# Designing a nanobody against a Pararobbsia surface-adhesin protein E-like domain-containing protein

Target sequence: MRVFWKCVIPMVLVGVAGVAHATKWVRLSAAPDLSFSVDTDSVMKDEDGYINYLTLTTWKDPANPPGATAPVASAVTRYKMDCSRRQSMAIDAHYVGADGSPAGVHSFPPNAWTPVAPGTVVDAIYSKIC

Starting nanobody, numbered sequentially: QVQLQESGGGLVQAGGSLRLSCAASGRNSRLYTMGWFRQAPGKEREFVAAVIWDGGRTYYADSVKGRFTISRDNAKNTVFLQMNSLKPEDTAVYYCAGIRAEGFENFIEPYPYWGKGTQVTVSS

A model of the two together, with the target as the first chain:
Amino acid sequence: MRVFWKCVIPMVLVGVAGVAHATKWVRLSAAPDLSFSVDTDSVMKDEDGYINYLTLTTWKDPANPPGATAPVASAVTRYKMDCSRRQSMAIDAHYVGADGSPAGVHSFPPNAWTPVAPGTVVDAIYSKIC
Amino acid sequence: QVQLQESGGGLVQAGGSLRLSCAASGRNSRLYTMGWFRQAPGKEREFVAAVIWDGGRTYYADSVKGRFTISRDNAKNTVFLQMNSLKPEDTAVYYCAGIRAEGFENFIEPYPYWGKGTQVTVSS
């Protein structure tokens, strides 16, 4: 994983020598009700051969997604991609309110793979990371 | 603010049918995608079906394909879920959801607008 020019530089990882994860949000969609970005520095292959990545959803108005404990302004969601089968699934999401405070978490169903459909945002992610 | 109101839930015997409705109202409530999600007791919320604005493209979870049909009536700003050949494992709270952004038809996390849900119970 490359360190990019963004200023998010946590150089110290407890128990890990020398790897700092930089964050680079690349916007994939902007609409009146939300923006959606992928962290291109989060892209990594796991031991099962899936590509893991983080997304950022920012809602224009406070949202109430599953697992919210307060009105949500943004979510960071972890996904994995099966490049060979063209399938993707969400793993979990962490929510933050407009004041920056935690607003809940959500765990997605295990093995809830969905096809990467042409013309979708996840298809754009597939083309970028696979 | 967009409000989604589900109706049509209830108790039905296995093999039976139900039709769920979800009316969208409020400012800017014409949504590009509307869909149905469900949550069984002790399980996480899962995708069921979605339909885009023009009614042309529909998406289904494998577990309901062939048994459930999603449709929408844009004049009434309403989405429907016709549920046929119901099974006990279809028992859940069914949630209507919607999103204005294109390309999120079978995502769950980005959907900002949710109804309060309607209970569907399928007895054996």

Every structure here is computed, and each reported effect rests on a predicted interface rather than a measurement.

## Mutant 1

What follows from changing the nanobody's glycine 103 to proline, glutamate 105 to lysine and glutamate 109 to aspartate? In the starting template, these CDR3 residues respectively bond backbone to backbone with target Val121, graze Thr120, and hydrogen-bond to Thr57 and Thr77.

The mutant is predicted to diminish binding sharply and has no reliable pose. Proline lacks a backbone NH and aspartate has less reach, so either might break bonds.

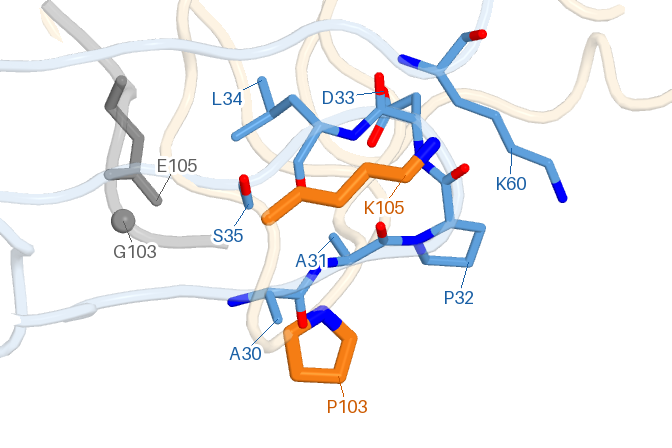
Glycine 103 to proline and glutamate 105 to lysine, overlaid on the template's pose near target Asp33 and Leu34 (old side chains gray, new orange, target blue). The close-ups each come from a single predicted structure, whose polar contacts are dashed; some don't hold up in repeat predictions, and the text doesn't count them.

## Mutant 2

What about asparagine 106 to tyrosine and proline 110 to valine? Asn106 brushes target Thr114; Pro110 makes a backbone bond to target Trp59.

Together they are predicted to diminish binding. Tyr106 meets target Thr114 and Pro115, and Val110 adds Leu34, but nanobody Ala101 and Tyr113 lose packing, perhaps outweighing those gains.

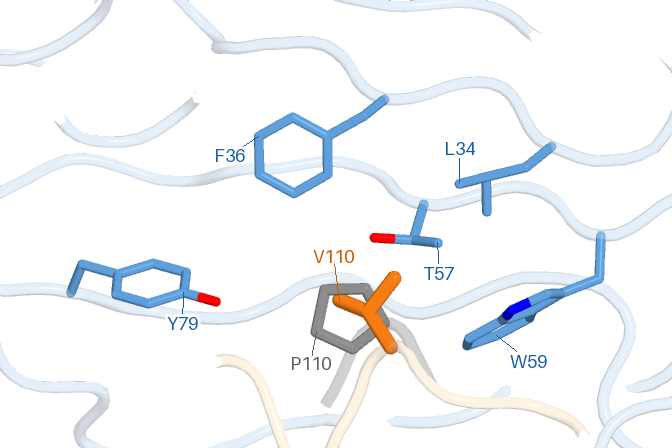
Proline 110 to valine, near target Leu34 and Trp59.

## Mutant 3

How do glutamate 102 to leucine, phenylalanine 104 to tyrosine and tyrosine 113 to lysine fare? Glu102 skims target Ser29 and Val121, Phe104 nestles among both plus Leu34 and Phe36, and Tyr113 touches Asp33.

Predicted binding diminishes steeply, leaving the pose uncertain. Tyrosine's hydroxyl may suit that largely nonpolar pocket poorly.

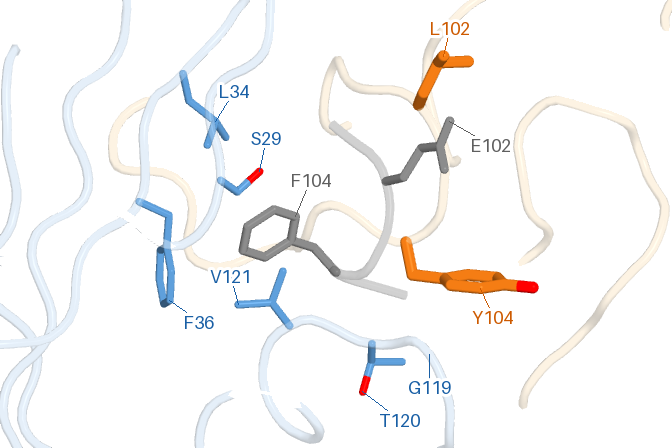
Phenylalanine 104 to tyrosine and glutamate 102 to leucine, overlaid on the template's pose near target Phe36 and Val121.

## Mutant 4

Next, what of isoleucine 108 to leucine and proline 112 to glutamate? Ile108 contacts target Pro66 and Phe108; Pro112 rests on target Trp59.

This pair is predicted to diminish binding greatly, with no dependable pose. Losing proline's rigid ring may loosen the loop.

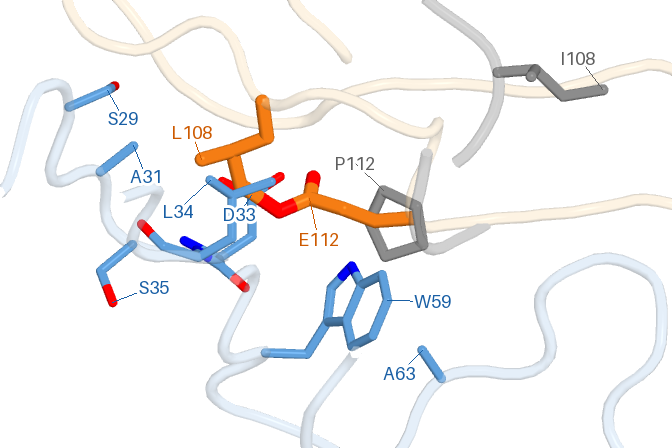
Isoleucine 108 to leucine and proline 112 to glutamate, overlaid on the template's pose near target Leu34 and Trp59.

## Mutant 5

What do arginine 100 to lysine, glutamate 109 to glutamine and proline 110 to valine bring? The originals bond to target Asp33, Thr57 and Thr77, and Trp59, respectively.

The trio is predicted to boost binding and becomes the template. Lys100 forms a salt bridge with target Asp33, Gln109 lies against Tyr79 and Phe108, and Val110 adds Phe36 and Thr57. Neutral side chains may suit this aromatic surface, though no mutation is isolated.

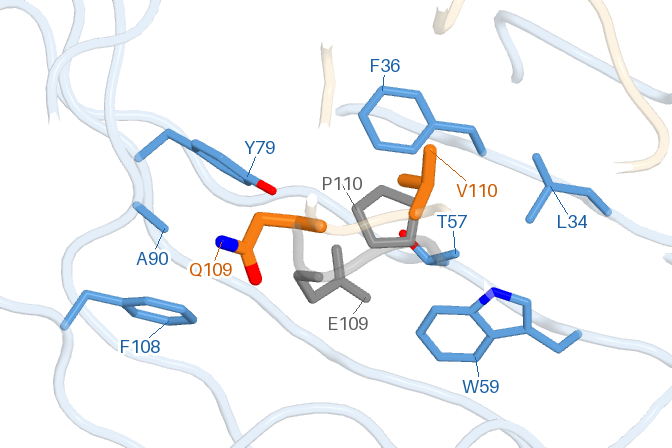
Glutamate 109 to glutamine and proline 110 to valine, near target Phe36, Tyr79 and Phe108.

## Mutant 6

What happens with glutamine 109 to phenylalanine, proline 112 to methionine and tyrosine 113 to asparagine? The originals contact target Tyr79 and Phe108, Trp59, and Asp61, respectively.

Binding is predicted to diminish severely, and no pose is trustworthy. Crowding at 109 or a looser backbone at 112 could contribute.

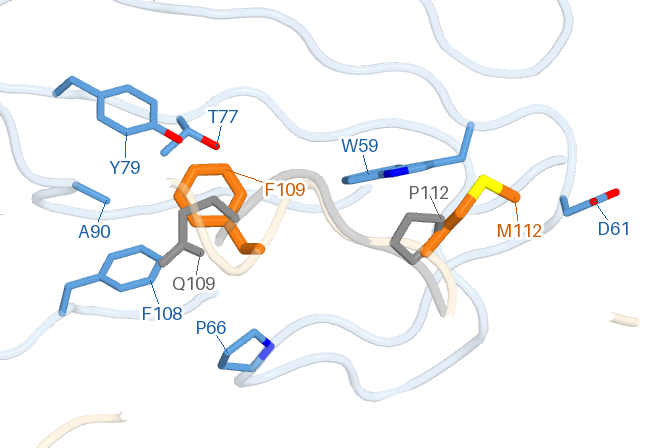
Glutamine 109 to phenylalanine and proline 112 to methionine, overlaid on the template's pose near target Trp59 and Tyr79.

## Mutant 7

How about aspartate 54 to serine, glutamine 109 to glutamate and valine 110 to proline? Asp54, in CDR2, has no lasting contact; Gln109 touches target Tyr79 and Phe108, and Val110 Phe36 and Thr57.

These are predicted to diminish binding. Glu109 bonds to target Thr57, Thr77 and Tyr79, but both reversions surrender packing, which apparently matters more.

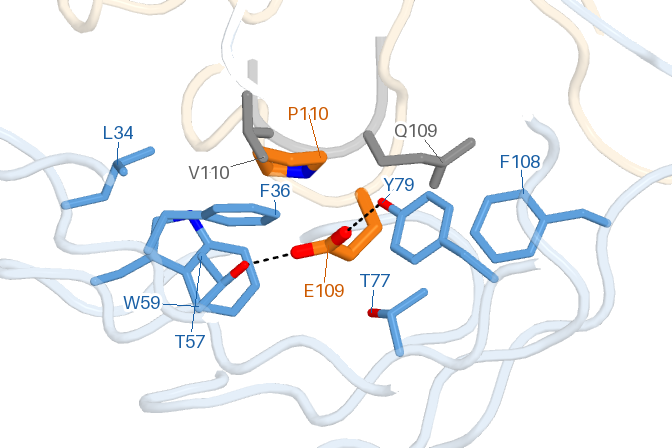
Glutamine 109 to glutamate and valine 110 to proline, near target Phe36, Thr57 and Tyr79.

## Mutant 8

And aspartate 54 to serine with lysine 100 to arginine? Asp54 has no stable partner, while Lys100 pairs with target Asp33.

A boost in binding is predicted, making this the template. Ser54 stays unengaged. Arg100 keeps the salt bridge and adds a backbone bond to target Asp33 and packing on Pro32, a plausible but unisolated cause.

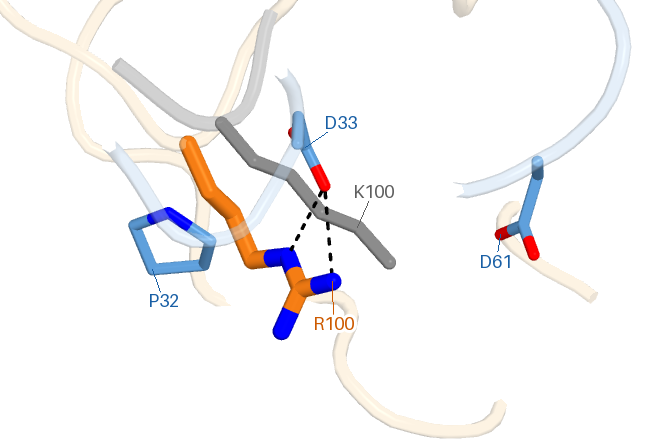
Lysine 100 to arginine, near target Pro32 and Asp33.

## Mutant 9

Where do glutamine 109 to histidine and proline 112 to isoleucine lead? Gln109 leans on target Phe108; Pro112 now only grazes target Asp33 and Trp59.

They are predicted to diminish binding markedly. His109 bonds to target Thr77 and Ile112 packs more closely, yet nanobody Asn106 and Val110 lose contacts, suggesting a shifted loop.

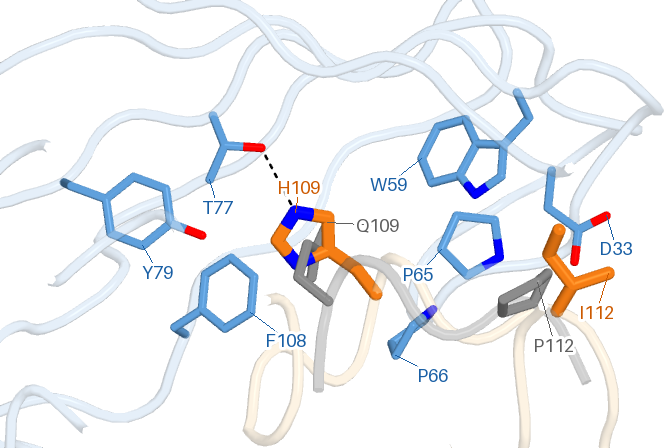
Glutamine 109 to histidine and proline 112 to isoleucine, near target Trp59 and Thr77.

## Mutant 10

What results from phenylalanine 104 to tyrosine and asparagine 106 to phenylalanine? Phe104 occupies its pocket, and Asn106 bonds to the backbone of target Pro115.

Modelled binding diminishes drastically, without a credible pose. Tyr104, shared with mutant 3, is the likelier cause.

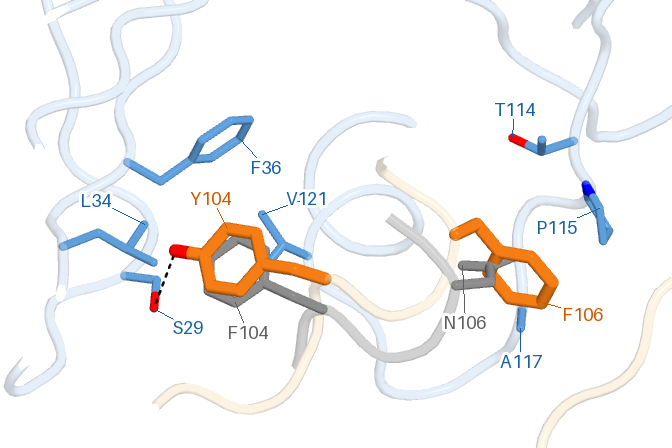
Phenylalanine 104 to tyrosine and asparagine 106 to phenylalanine, overlaid on the template's pose near target Phe36 and Pro115.

## Mutant 11

What of tyrosine 32 to tryptophan in CDR1 and tyrosine 59 to arginine in CDR2? Tyr32 touches target Pro32; Tyr59 touches target Ala117 and Pro118.

Predicted binding is essentially unchanged, so the template stays. Trp32 keeps its contact, and Arg59 retains target Ala117 while bonding to Pro118's backbone, probably an even trade.

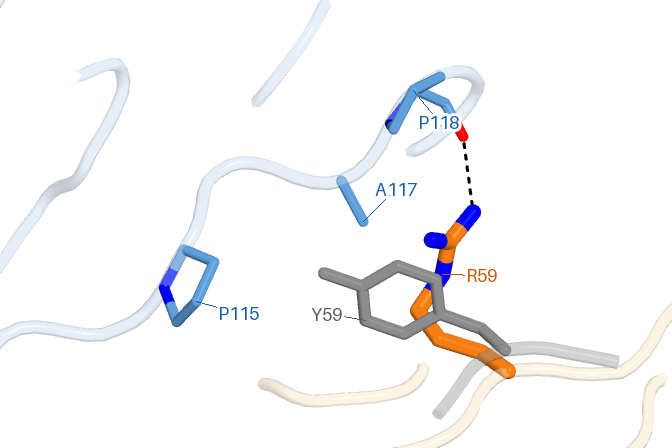
Tyrosine 59 to arginine, near target Ala117 and Pro118.

## Mutant 12

How do arginine 100 to lysine, asparagine 106 to tyrosine and phenylalanine 107 to aspartate perform? Arg100 holds target Pro32 and Asp33, Asn106 bonds to Pro115, and Phe107 contacts Phe36, Tyr79 and Val122.

This combination is predicted to boost binding and is the new template. Lys100 pairs with target Asp61, Tyr106 covers Thr114, Pro115 and Ala117, and Asp107 has no steady partner. Nanobody Ile108 gains packing and Gln109 bonds to target Tyr79, so the loop may settle better.

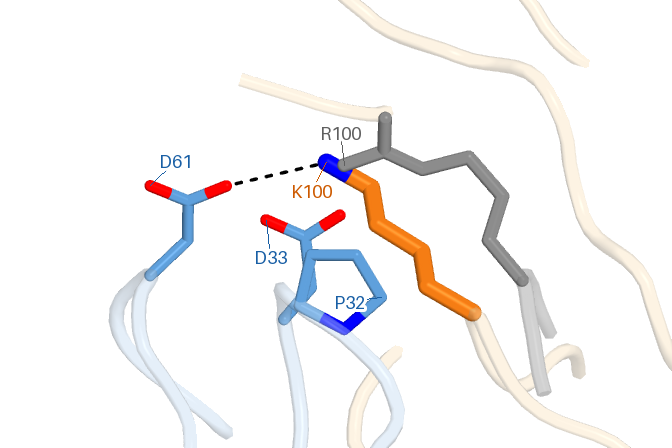
Arginine 100 to lysine, near target Asp33 and Asp61.

## Mutant 13

What about glutamate 105 to alanine, aspartate 107 to leucine and glutamine 109 to proline? Glu105 brushes target Thr120, Asp107 is unengaged, and Gln109 contacts Thr77, Phe108 and, through a hydrogen bond, Tyr79.

The mutant is predicted to diminish binding heavily. Leu107 reaches target Phe36, Tyr79 and Val122, but Pro109 loses the hydrogen bond and may strain the loop.

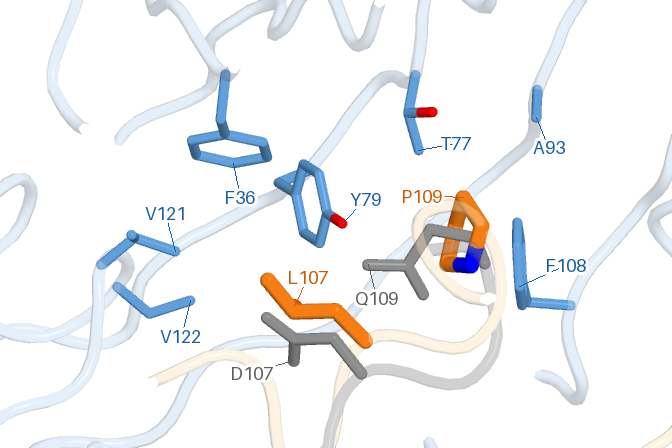
Glutamine 109 to proline and aspartate 107 to leucine, near target Phe36 and Tyr79.

## Mutant 14

What comes of phenylalanine 104 to leucine, isoleucine 108 to alanine and tyrosine 113 to phenylalanine? Phe104 fills its pocket, Ile108 meets target Pro66 and Phe108, and Tyr113 skims Asp61 and Pro62.

Expected binding diminishes sharply. Leu104 loses target Ser29 and Leu34, and Ala108 hardly reaches Pro66; both probably leave gaps.

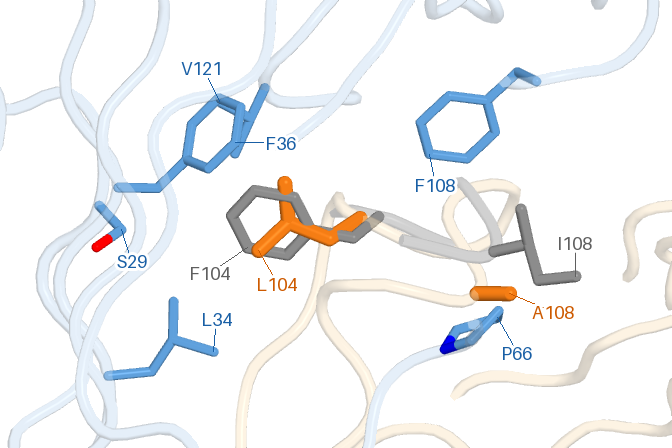
Phenylalanine 104 to leucine and isoleucine 108 to alanine, near target Leu34 and Pro66.

## Mutant 15

And lysine 100 to asparagine, phenylalanine 104 to leucine and valine 110 to isoleucine? Lys100 pairs with target Asp61, Phe104 sits in its pocket, and Val110 contacts Phe36 and Trp59.

These are predicted to diminish binding greatly. Ile110 adds target Leu34 and Thr57, seemingly too little to offset the lost salt bridge and underfilled pocket.

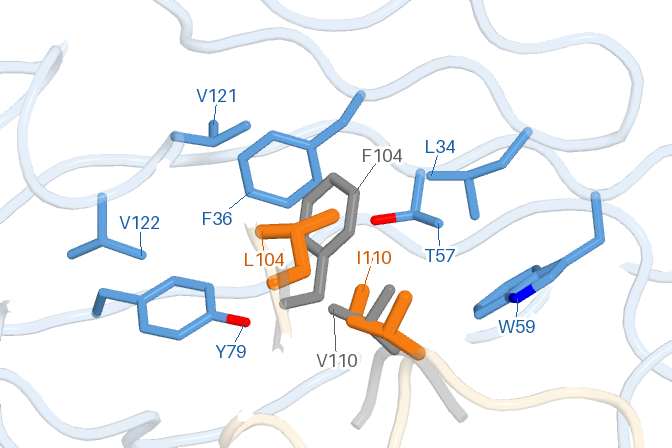
Phenylalanine 104 to leucine and valine 110 to isoleucine, near target Leu34 and Phe36.

## Mutant 16

How do tyrosine 106 to leucine, valine 110 to isoleucine and proline 112 to leucine fare? Tyr106 covers target Thr114, Pro115 and Ala117; Val110 contacts Phe36 and Trp59; Pro112 touches Trp59 and Ala63 and bonds to Asn64's backbone.

Predicted binding diminishes steeply. The replacements keep or extend their packing, but the bond to target Asn64 and the salt bridge vanish, suggesting altered loop geometry.

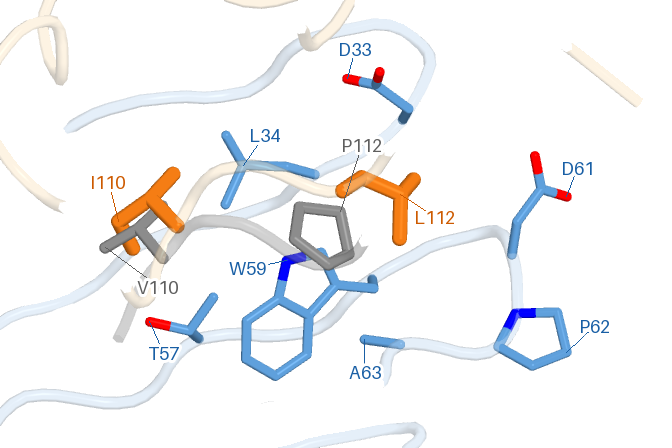
Proline 112 to leucine and valine 110 to isoleucine, near target Leu34, Trp59 and Asp61.

## Mutant 17

What follows phenylalanine 104 to glycine, glutamine 109 to tyrosine and proline 112 to tryptophan? The originals engage the target's pocket, Tyr79 and Trp59, respectively.

Binding is predicted to diminish severely, with no convincing pose. Glycine would empty the pocket, while the large rings may crowd their sites.

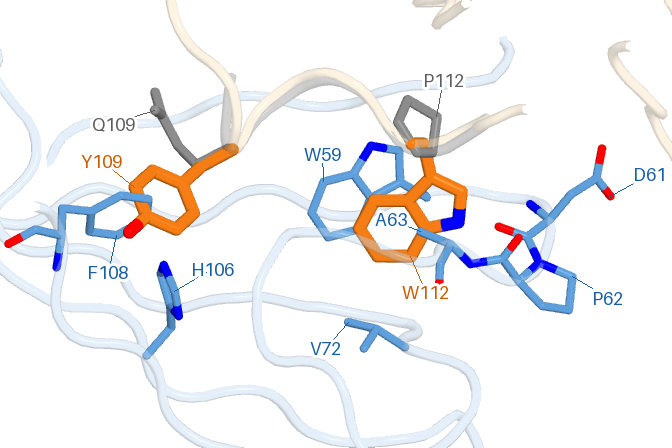
Glutamine 109 to tyrosine and proline 112 to tryptophan, overlaid on the template's pose near target Trp59 and Phe108.

## Mutant 18

What of arginine 57 to serine, isoleucine 99 to leucine and phenylalanine 104 to leucine? Arg57 grazes target Pro118, Ile99 brushes Leu34, and Phe104 fills its pocket.

The trio is predicted to diminish binding strongly. Ser57 disengages and Leu99 packs against target Leu34, but Leu104 again misses Ser29 and Leu34, the likeliest explanation.

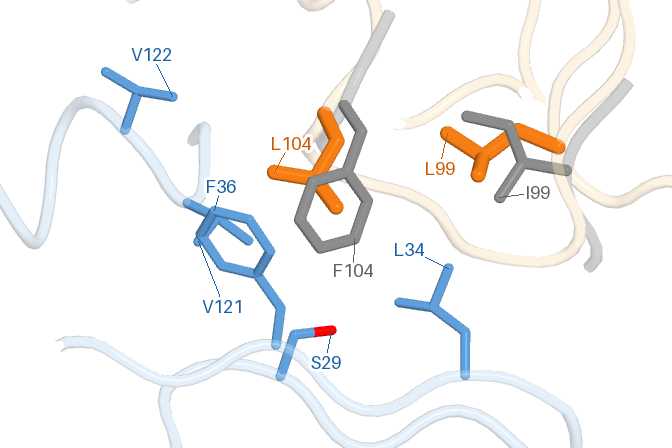
Phenylalanine 104 to leucine and isoleucine 99 to leucine, near target Ser29 and Leu34.

## What the predictions favor

Mutant 12 is the best overall, with a confidently modelled interface and far stronger predicted binding than the start. It carries Ser54, Lys100, Tyr106, Asp107, Gln109 and Val110.

Final sequence: QVQLQESGGGLVQAGGSLRLSCAASGRNSRLYTMGWFRQAPGKEREFVAAVIWSGGRTYYADSVKGRFTISRDNAKNTVFLQMNSLKPEDTAVYYCAGIKAEGFEYDIQVYPYWGKGTQVTVSS

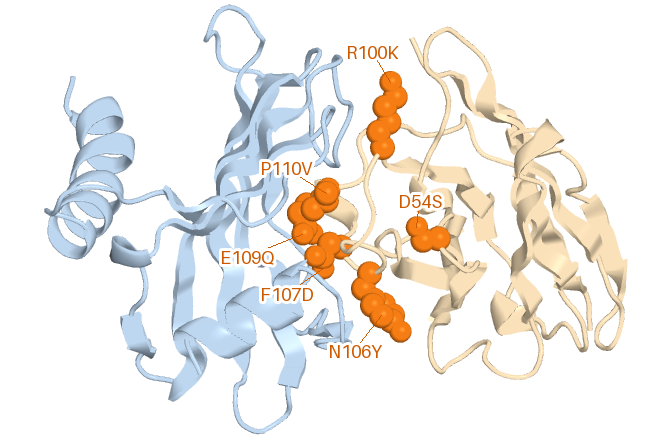
The final complex, with the target pale blue, the nanobody pale orange and mutated side chains as orange spheres.

CDR3 carries the interface. The predictions favor phenylalanine at nanobody position 104, filling the pocket of target Ser29, Leu34, Phe36 and Val121, and glycine at 103, bonding to Val121's backbone. They favor lysine or arginine at 100, facing target Asp33 and Asp61, and proline at 112, against target Trp59.

Along the target's aromatic surface, the preferred nanobody residues are Ile108, Gln109 and Val110. Tyr106 can cover target Thr114 and Pro115, though it helped only in one combination, and 107 need not be hydrophobic.

Avoid replacing Phe104 or Pro112, or putting a ring at 109. Every such mutant has much weaker predicted binding, although these mutations were never tested alone and some added contacts.